Mutating a nanobody against a RelE/StbE family toxin

The target was a type II toxin-antitoxin system mRNA interferase toxin of the RelE/StbE family, from Eggerthellaceae.

Target sequence: MEPLPSFVRDVKRLLKRHADIAKLNTVVNLIAENTTASTKTLEQRHNMHVLKGPWKGHRECHVCNAGDWLLIWVVDHGVAYLERTGSHDELFR

Starting nanobody, numbered sequentially rather than by an antibody scheme: QVQLQESGGGLVQAGGSLRLSCAVSGIPFSGYVMYWYRQAPGKQRELVAIILKGNIRAYADSAKGRFTISRDNTKNTVYLQMDNLKPEDTAVYYCNASDEDGSYWGQGTQVTVSS

The predicted pose of the binder on its target:
């Protein structure tokens, strides 16, 4: 699993806003585990799905059920590349 | 029983380096967010650095470019490499381990940077 520079910048921004980084880390752990059970949890508890359009083939999930907090990543040759995290407006505008 | 034990503090001259260690026991270390905080006398405790799963790191502006956080999961230890130290870095440094359910603090290690 590899965090991209864009993901690191987003995390720094979230830290300045006092976001609950423990919630983010829970999702990062599930992505890193990459088991049938962890994928099921991402789907059921975090609304994971595959994106279309400019982000075709990339995955998105919700960090928590309340609020507007997303994580976007792509899997390439068995490695998960963490790309972005933040609000819909920050990631898609 | 959870224990976080900082070490590696001490007295160092400005421009020098120190490596802090925080040995962690009693929790599943690799699943926790690890933090370094510091607190100077009469000041509020402030974040210095954070490390998440997968070596995702972030730093306070005061630490950027000079400090490096790292972890060794085989030793259940988080480190803070501090380079080009300045008198304003003088503080008690604390490690913290957090997940969604709670957090744990070490007792701290003193770092003193003389001019």
């Amino acid at each position: 699993m590899e965090p991209l520079p864009s993901f690191v910048r987003d995390v720094k921004r979230l830290l300045k806003r006092h976001a609950d980084i423990a919630k983010l880390n829970t999702v990062v752990n599930l992505i890193a585990e990459n088991t049938t059970a962890s994928t099921k949890t991402l789907e059921q508890r975090h609304n994971m799905h595959v994106l279309k359009g400019p982000w075709k083939g990339h995955r998105e999930c919700h960090v928590c059920n309340a609020g507007d907090w997303l994580l976007i990543w792509v899997v390439d040759h068995g490695v998960a590349y963490l790309e972005r995290t933040g609000s819909h407006d920050e990631l898609f505008r | 029983q959870v224990q976080l034990q900082e070490s590696g503090g001490g007295l160092v001259q400005a421009g020098g380096s120190l490596r802090l260690s925080c040995a962690v026991s009693g929790i599943p270390f690799s699943g926790y967010v690890m933090y370094w905080y510091r607190q100077a006398p009469g000041k509020q405790r402030e974040l210095v650095a954070i490390i998440l799963k997968g070596n995702i790191r972030a730093y306070a502006d005061s630490a950027k470019g000079r400090f490096t956080i790292s972890r060794d999961n085989t030793k259940n230890t988080v480190y803070l490499q501090m380079d080009n130290l300045k008198p304003e870095d003088t503080a008690v440094y604390y490690c913290n381990a957090s997940d969604e359910d709670g957090s744990y603090w070490g007792q701290g290690t003193q770092v003193t940077v003389s001019s």

The structures here, like every change in binding, were predicted rather than measured.

The first round made V33→Y in the binder's CDR1 and D99→G in CDR3. V33 had rested against target I21 and N25, while D99 only grazed target A22. Under these mutations, predicted affinity fell steeply. The variant could not be placed reliably, perhaps because tyrosine was too bulky so close to the target helix.

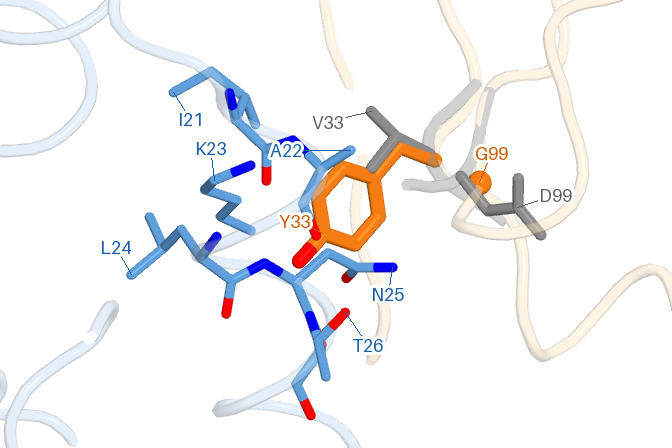
V33→Y and D99→G laid onto the earlier pose, with old side chains gray, new ones orange and target I21 through T26 blue. Throughout, dashed lines are the polar contacts of just the one model drawn; the discussion ignores those that don't recur across predictions.

Next came I56→L and R57→N in CDR2. I56 had sat on the target's hydrophobic P3, F7 and V28, and R57 brushed target V8. The mutant's predicted binding was greatly diminished, with no dependable placement. Leucine is just as hydrophobic, so branching may have mattered, though losing the arginine could also have been responsible.

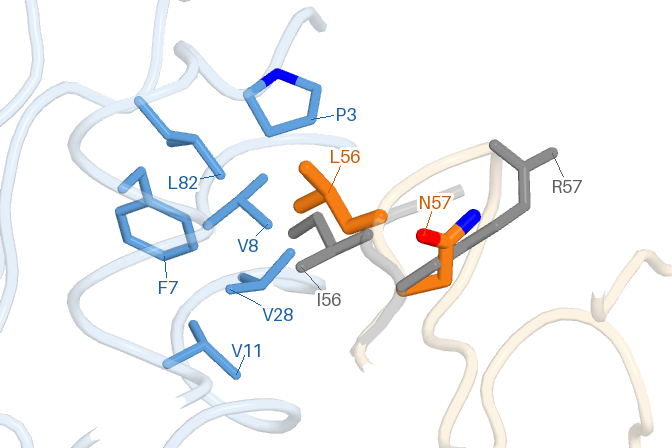
I56→L and R57→N laid onto the earlier pose, beside target P3, F7, V8 and V28.

Round three changed two CDR1 tyrosines, Y32→N and Y35→T, which had lightly touched target N25 and I21, respectively. With these in place, the target was predicted to be engaged far worse than by the running best. No convincing complex emerged. Such faint contacts explain little, but the rings may have supported the binder's own structure.

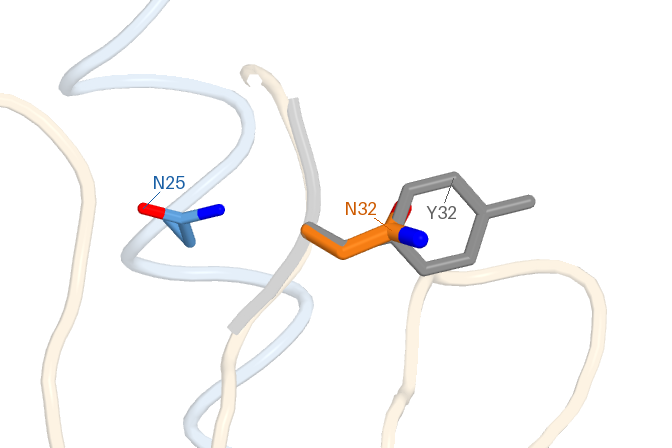
Y32→N beside target N25.

Round four paired I56→V, on the hydrophobic patch, with E100→I in CDR3. E100 had lain against target A22 and K23 and hydrogen-bonded to T26. The pair sharply lowered computed affinity and left the binding geometry uncertain. Valine may have underfilled the patch, and an isoleucine side chain cannot hydrogen-bond.

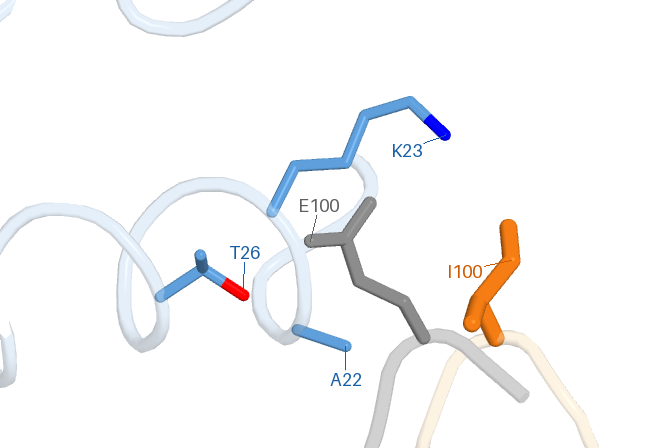
E100→I laid onto the earlier pose, near target A22, K23 and T26.

Round five combined V33→A with I56→L, altering the residues that met target I21 and N25 and the patch around F7. Carrying both, the binder was expected to attach much less firmly, and it found no clear orientation. This second loss with leucine cast suspicion on it, although alanine could also have left a gap.

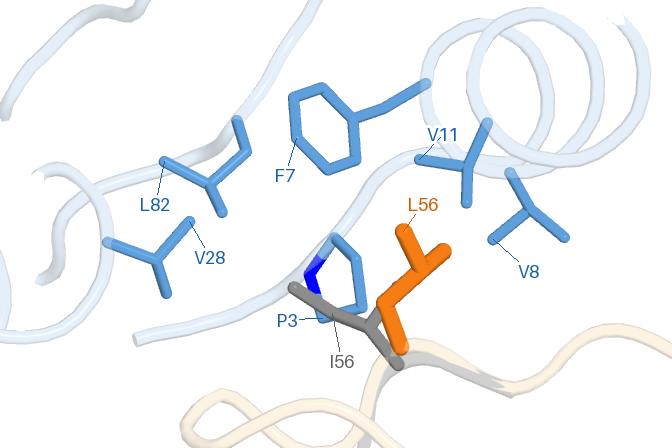
I56→L laid onto the earlier pose, among target P3, F7, V11 and V28.

Round six brought S30→G, I50→S and D99→K. In CDR2, I50 had leaned on target L15 and I21, whereas S30 and D99 merely skimmed target N29 and A22. When these were applied, modelled binding weakened drastically, and no trustworthy complex remained. Putting a small polar serine against two aliphatic residues was a plausible cause, but it was never tested alone.

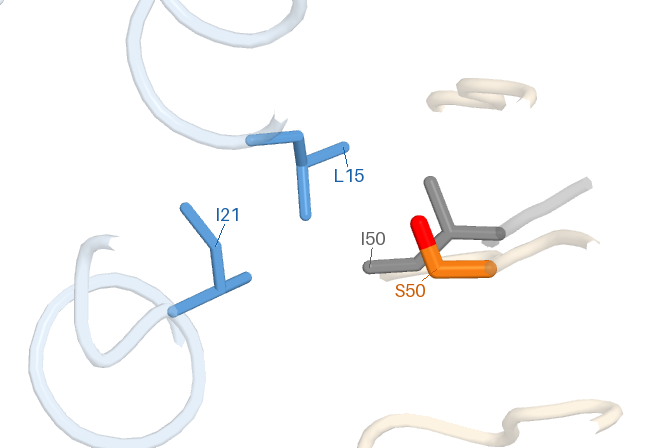
I50→S facing target L15 and I21.

Round seven, still from the starting sequence, made G31→T in CDR1 and A58→S in CDR2. The G31 backbone had hydrogen-bonded to target N25 and N29, and A58 grazed target V11, K12 and L15. Predicted affinity rose substantially, making this the running best. T31 kept both bonds and added packing against target N29, a possible source of the gain, while S58 stayed peripheral. Elsewhere I56 reached target V11, I50 lost target I21, and L52 lost target L24 and N25.

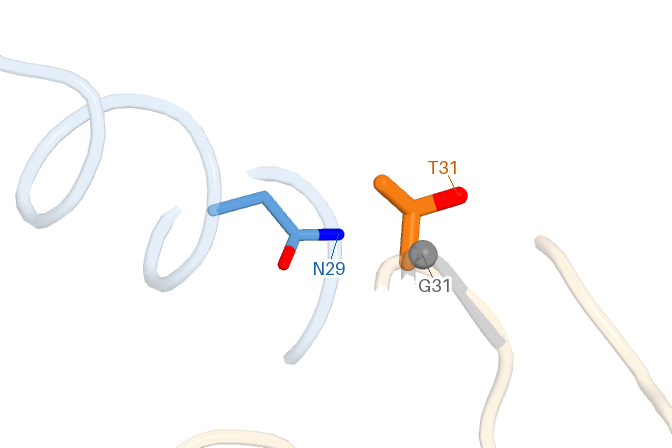
G31→T beside target N29.

Onto that design went Y32→Q and K53→I. Y32 had brushed target N25, while K53, in CDR2, bonded to it through the backbone and lay against target V28. The mutant's computed binding was much diminished. I53 kept those contacts and added target N29, and Q32 stayed marginal. Despite other gains, the binder's V33, I56 and E100 lost packing against target I21, V11 and T26, respectively. Losing either the ring or the charge may have shifted the fit.

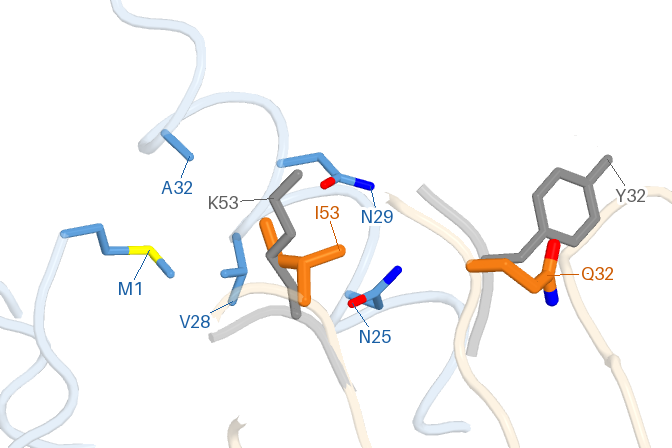
K53→I and Y32→Q with target N25, V28, N29 and A32.

Round nine tried Y32→W and R57→K, at positions in glancing contact with target N25 and K12. With these in place, the target was predicted to be engaged better than by the running best, and both were kept. Neither new residue touched much. However, I50 regained target I21 and L52 regained target N25, while K53 traded target N25 and V28 for A32. The benefit was probably indirect.

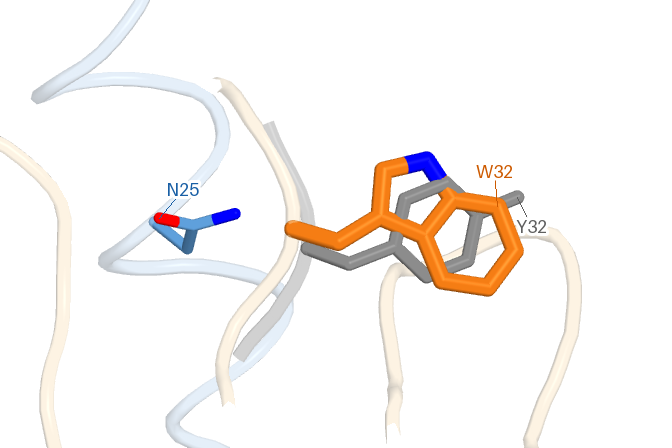
Y32→W next to target N25.

Round ten made V33→T, against target I21 and N25, and G54→F, where CDR2 skirted target M1 and P3. Together they lowered predicted affinity severely, leaving no reliable arrangement. The loop may have needed glycine's small size or backbone freedom, or threonine's hydroxyl may have suited target I21 poorly.

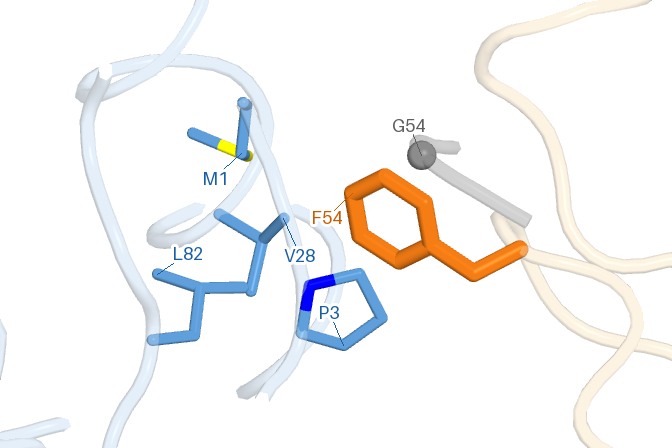
G54→F near target M1, P3, V28 and L82.

Round eleven introduced K53→R and D99→N. K53 by then rested on target N29 and A32, and D99 still grazed target A22. Carrying these, the binder was expected to attach more firmly, and it became the running best. R53 retained the packing and added a hydrogen bond to target N29, while N99 only brushed target A22 and N25. Arginine's guanidinium plausibly helped, though removing the aspartate's charge might have too.

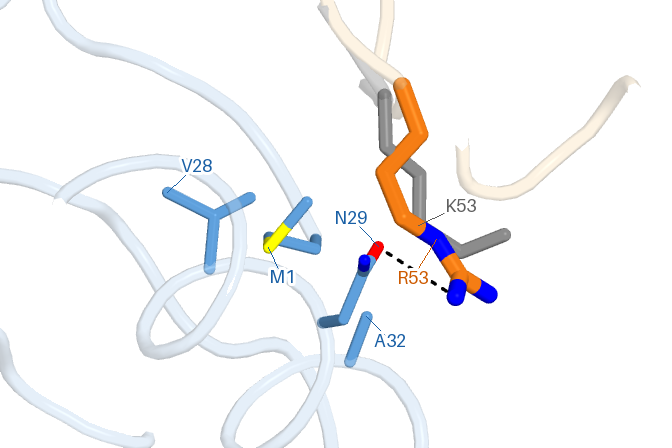
K53→R with target M1, V28, N29 and A32.

Round twelve applied S30→K in CDR1 and S98→K in CDR3, where neither serine had a persistent target contact. Modelled binding remained about the same, so the running best stood. The lysines made no lasting contact either, which probably explained why their charges were tolerated.

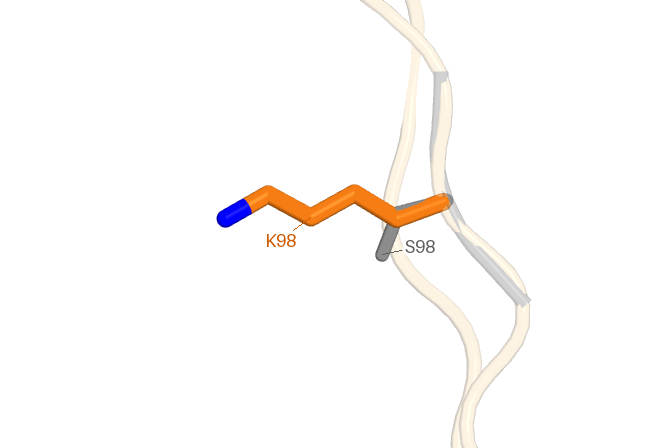
S98→K, with no target residue close enough to draw.

Round thirteen made L52→R and G54→A in CDR2. L52 had pressed against target I21 and N25, and G54 lay at the edge of target M1 and P3. Under this pair, predicted affinity dropped steeply, with no credible placement. A charge beside target I21 may have been costly, and this was also the second loss involving the binder's G54.

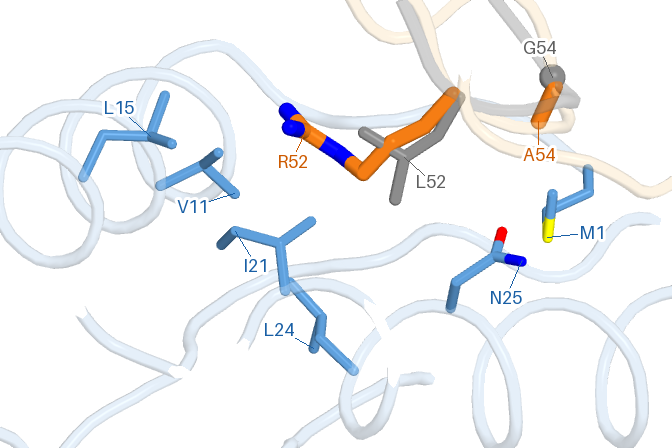
L52→R and G54→A laid onto the earlier pose, near target M1, I21, L24 and N25.

Round fourteen tried L52→I, again facing target I21 and N25, with R53→M, where arginine had contacted target N29 and A32. The mutant's predicted binding was greatly diminished. I52 kept leucine's partners, but M53 moved to target F7, L24 and V28, giving up the hydrogen bond, and V33 and I50 both lost target I21. Methionine may have drawn the loop toward greasier surface at the expense of the overall fit.

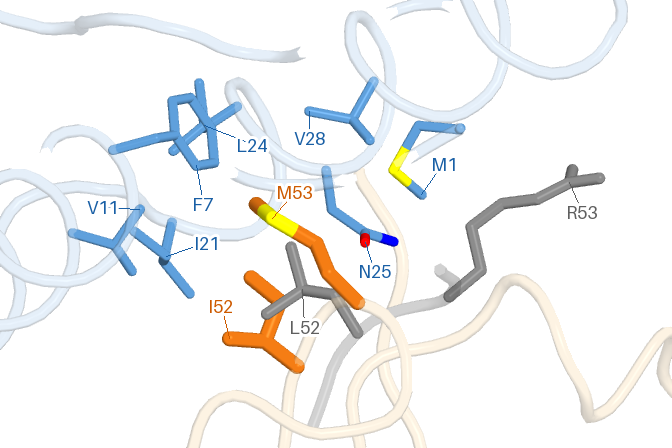
R53→M and L52→I among target F7, I21, L24, N25 and V28.

Round fifteen combined P28→I and M34→L in CDR1 with S98→K, all at positions without stable target contact. With them in place, the target was predicted to be engaged worse than by the running best. The new residues stayed off the interface, yet R53 and I56 gained contacts toward the target's N terminus, while V33 and I50 lost target I21 and L52 lost target N25. A change in CDR1 shape, perhaps from losing proline, could have tilted the binder.

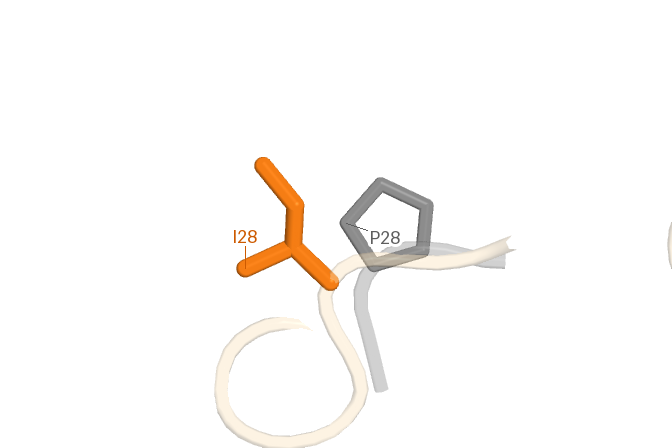
P28→I, with no target residue near enough to show.

Round sixteen put S30→K and M34→L together with G102→N in CDR3. None of the old residues had consistently touched the target. These mutations raised predicted affinity and were kept. They made no steady contacts themselves, but Y35 replaced V33 against target I21, and R53 gained packing on target V28 and a backbone hydrogen bond to N25. The effect was presumably conformational and could not be assigned to one mutation.

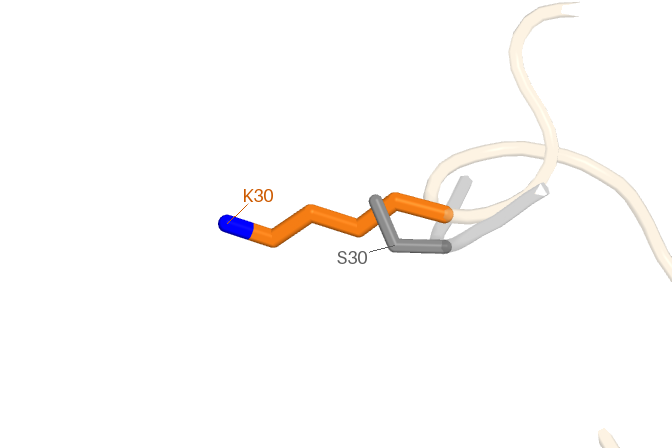
S30→K, with no target residue within drawing range.

That design was the best overall, with far better predicted binding than the start and a confidently modelled interface. It carried S30→K, G31→T, Y32→W, M34→L, K53→R, R57→K, A58→S, D99→N and G102→N.

Final sequence: QVQLQESGGGLVQAGGSLRLSCAVSGIPFKTWVLYWYRQAPGKQRELVAIILRGNIKSYADSAKGRFTISRDNTKNTVYLQMDNLKPEDTAVYYCNASNEDNSYWGQGTQVTVSS

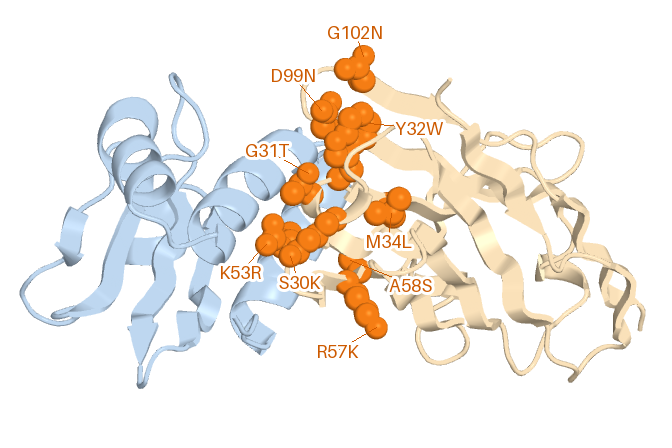
The final complex, with the target pale blue, the binder pale orange and side chains that differ from the start as orange spheres.

The predictions favored a binder with aliphatic residues against the target's hydrophobic, largely helical face: I50 on target L15 and I21, L52 on target I21 and N25, and I56 on target P3, F7, V11 and V28. Alongside them, V33 met target N25 and Y35 met target I21.

Around that core, they favored polar residues that could also pack. T31 lay against target N29, with its backbone bonded to N25 and N29. R53 hydrogen-bonded to the same two asparagines and formed a salt bridge with target E33. The acidic E100 paired with target K23 and bonded to T26, and framework D61, never varied, paired with target K12 and K16.

The predictions disfavored variants that replaced the binder's V33, I50, L52, G54, I56 or E100, put a hydrophobic residue at 53, or removed the rings at 32 and 35. Because mutations always came in groups, each warning remained an inference. Still, even conservative aliphatic swaps in the core accompanied large predicted losses, and every gain came with those residues left intact.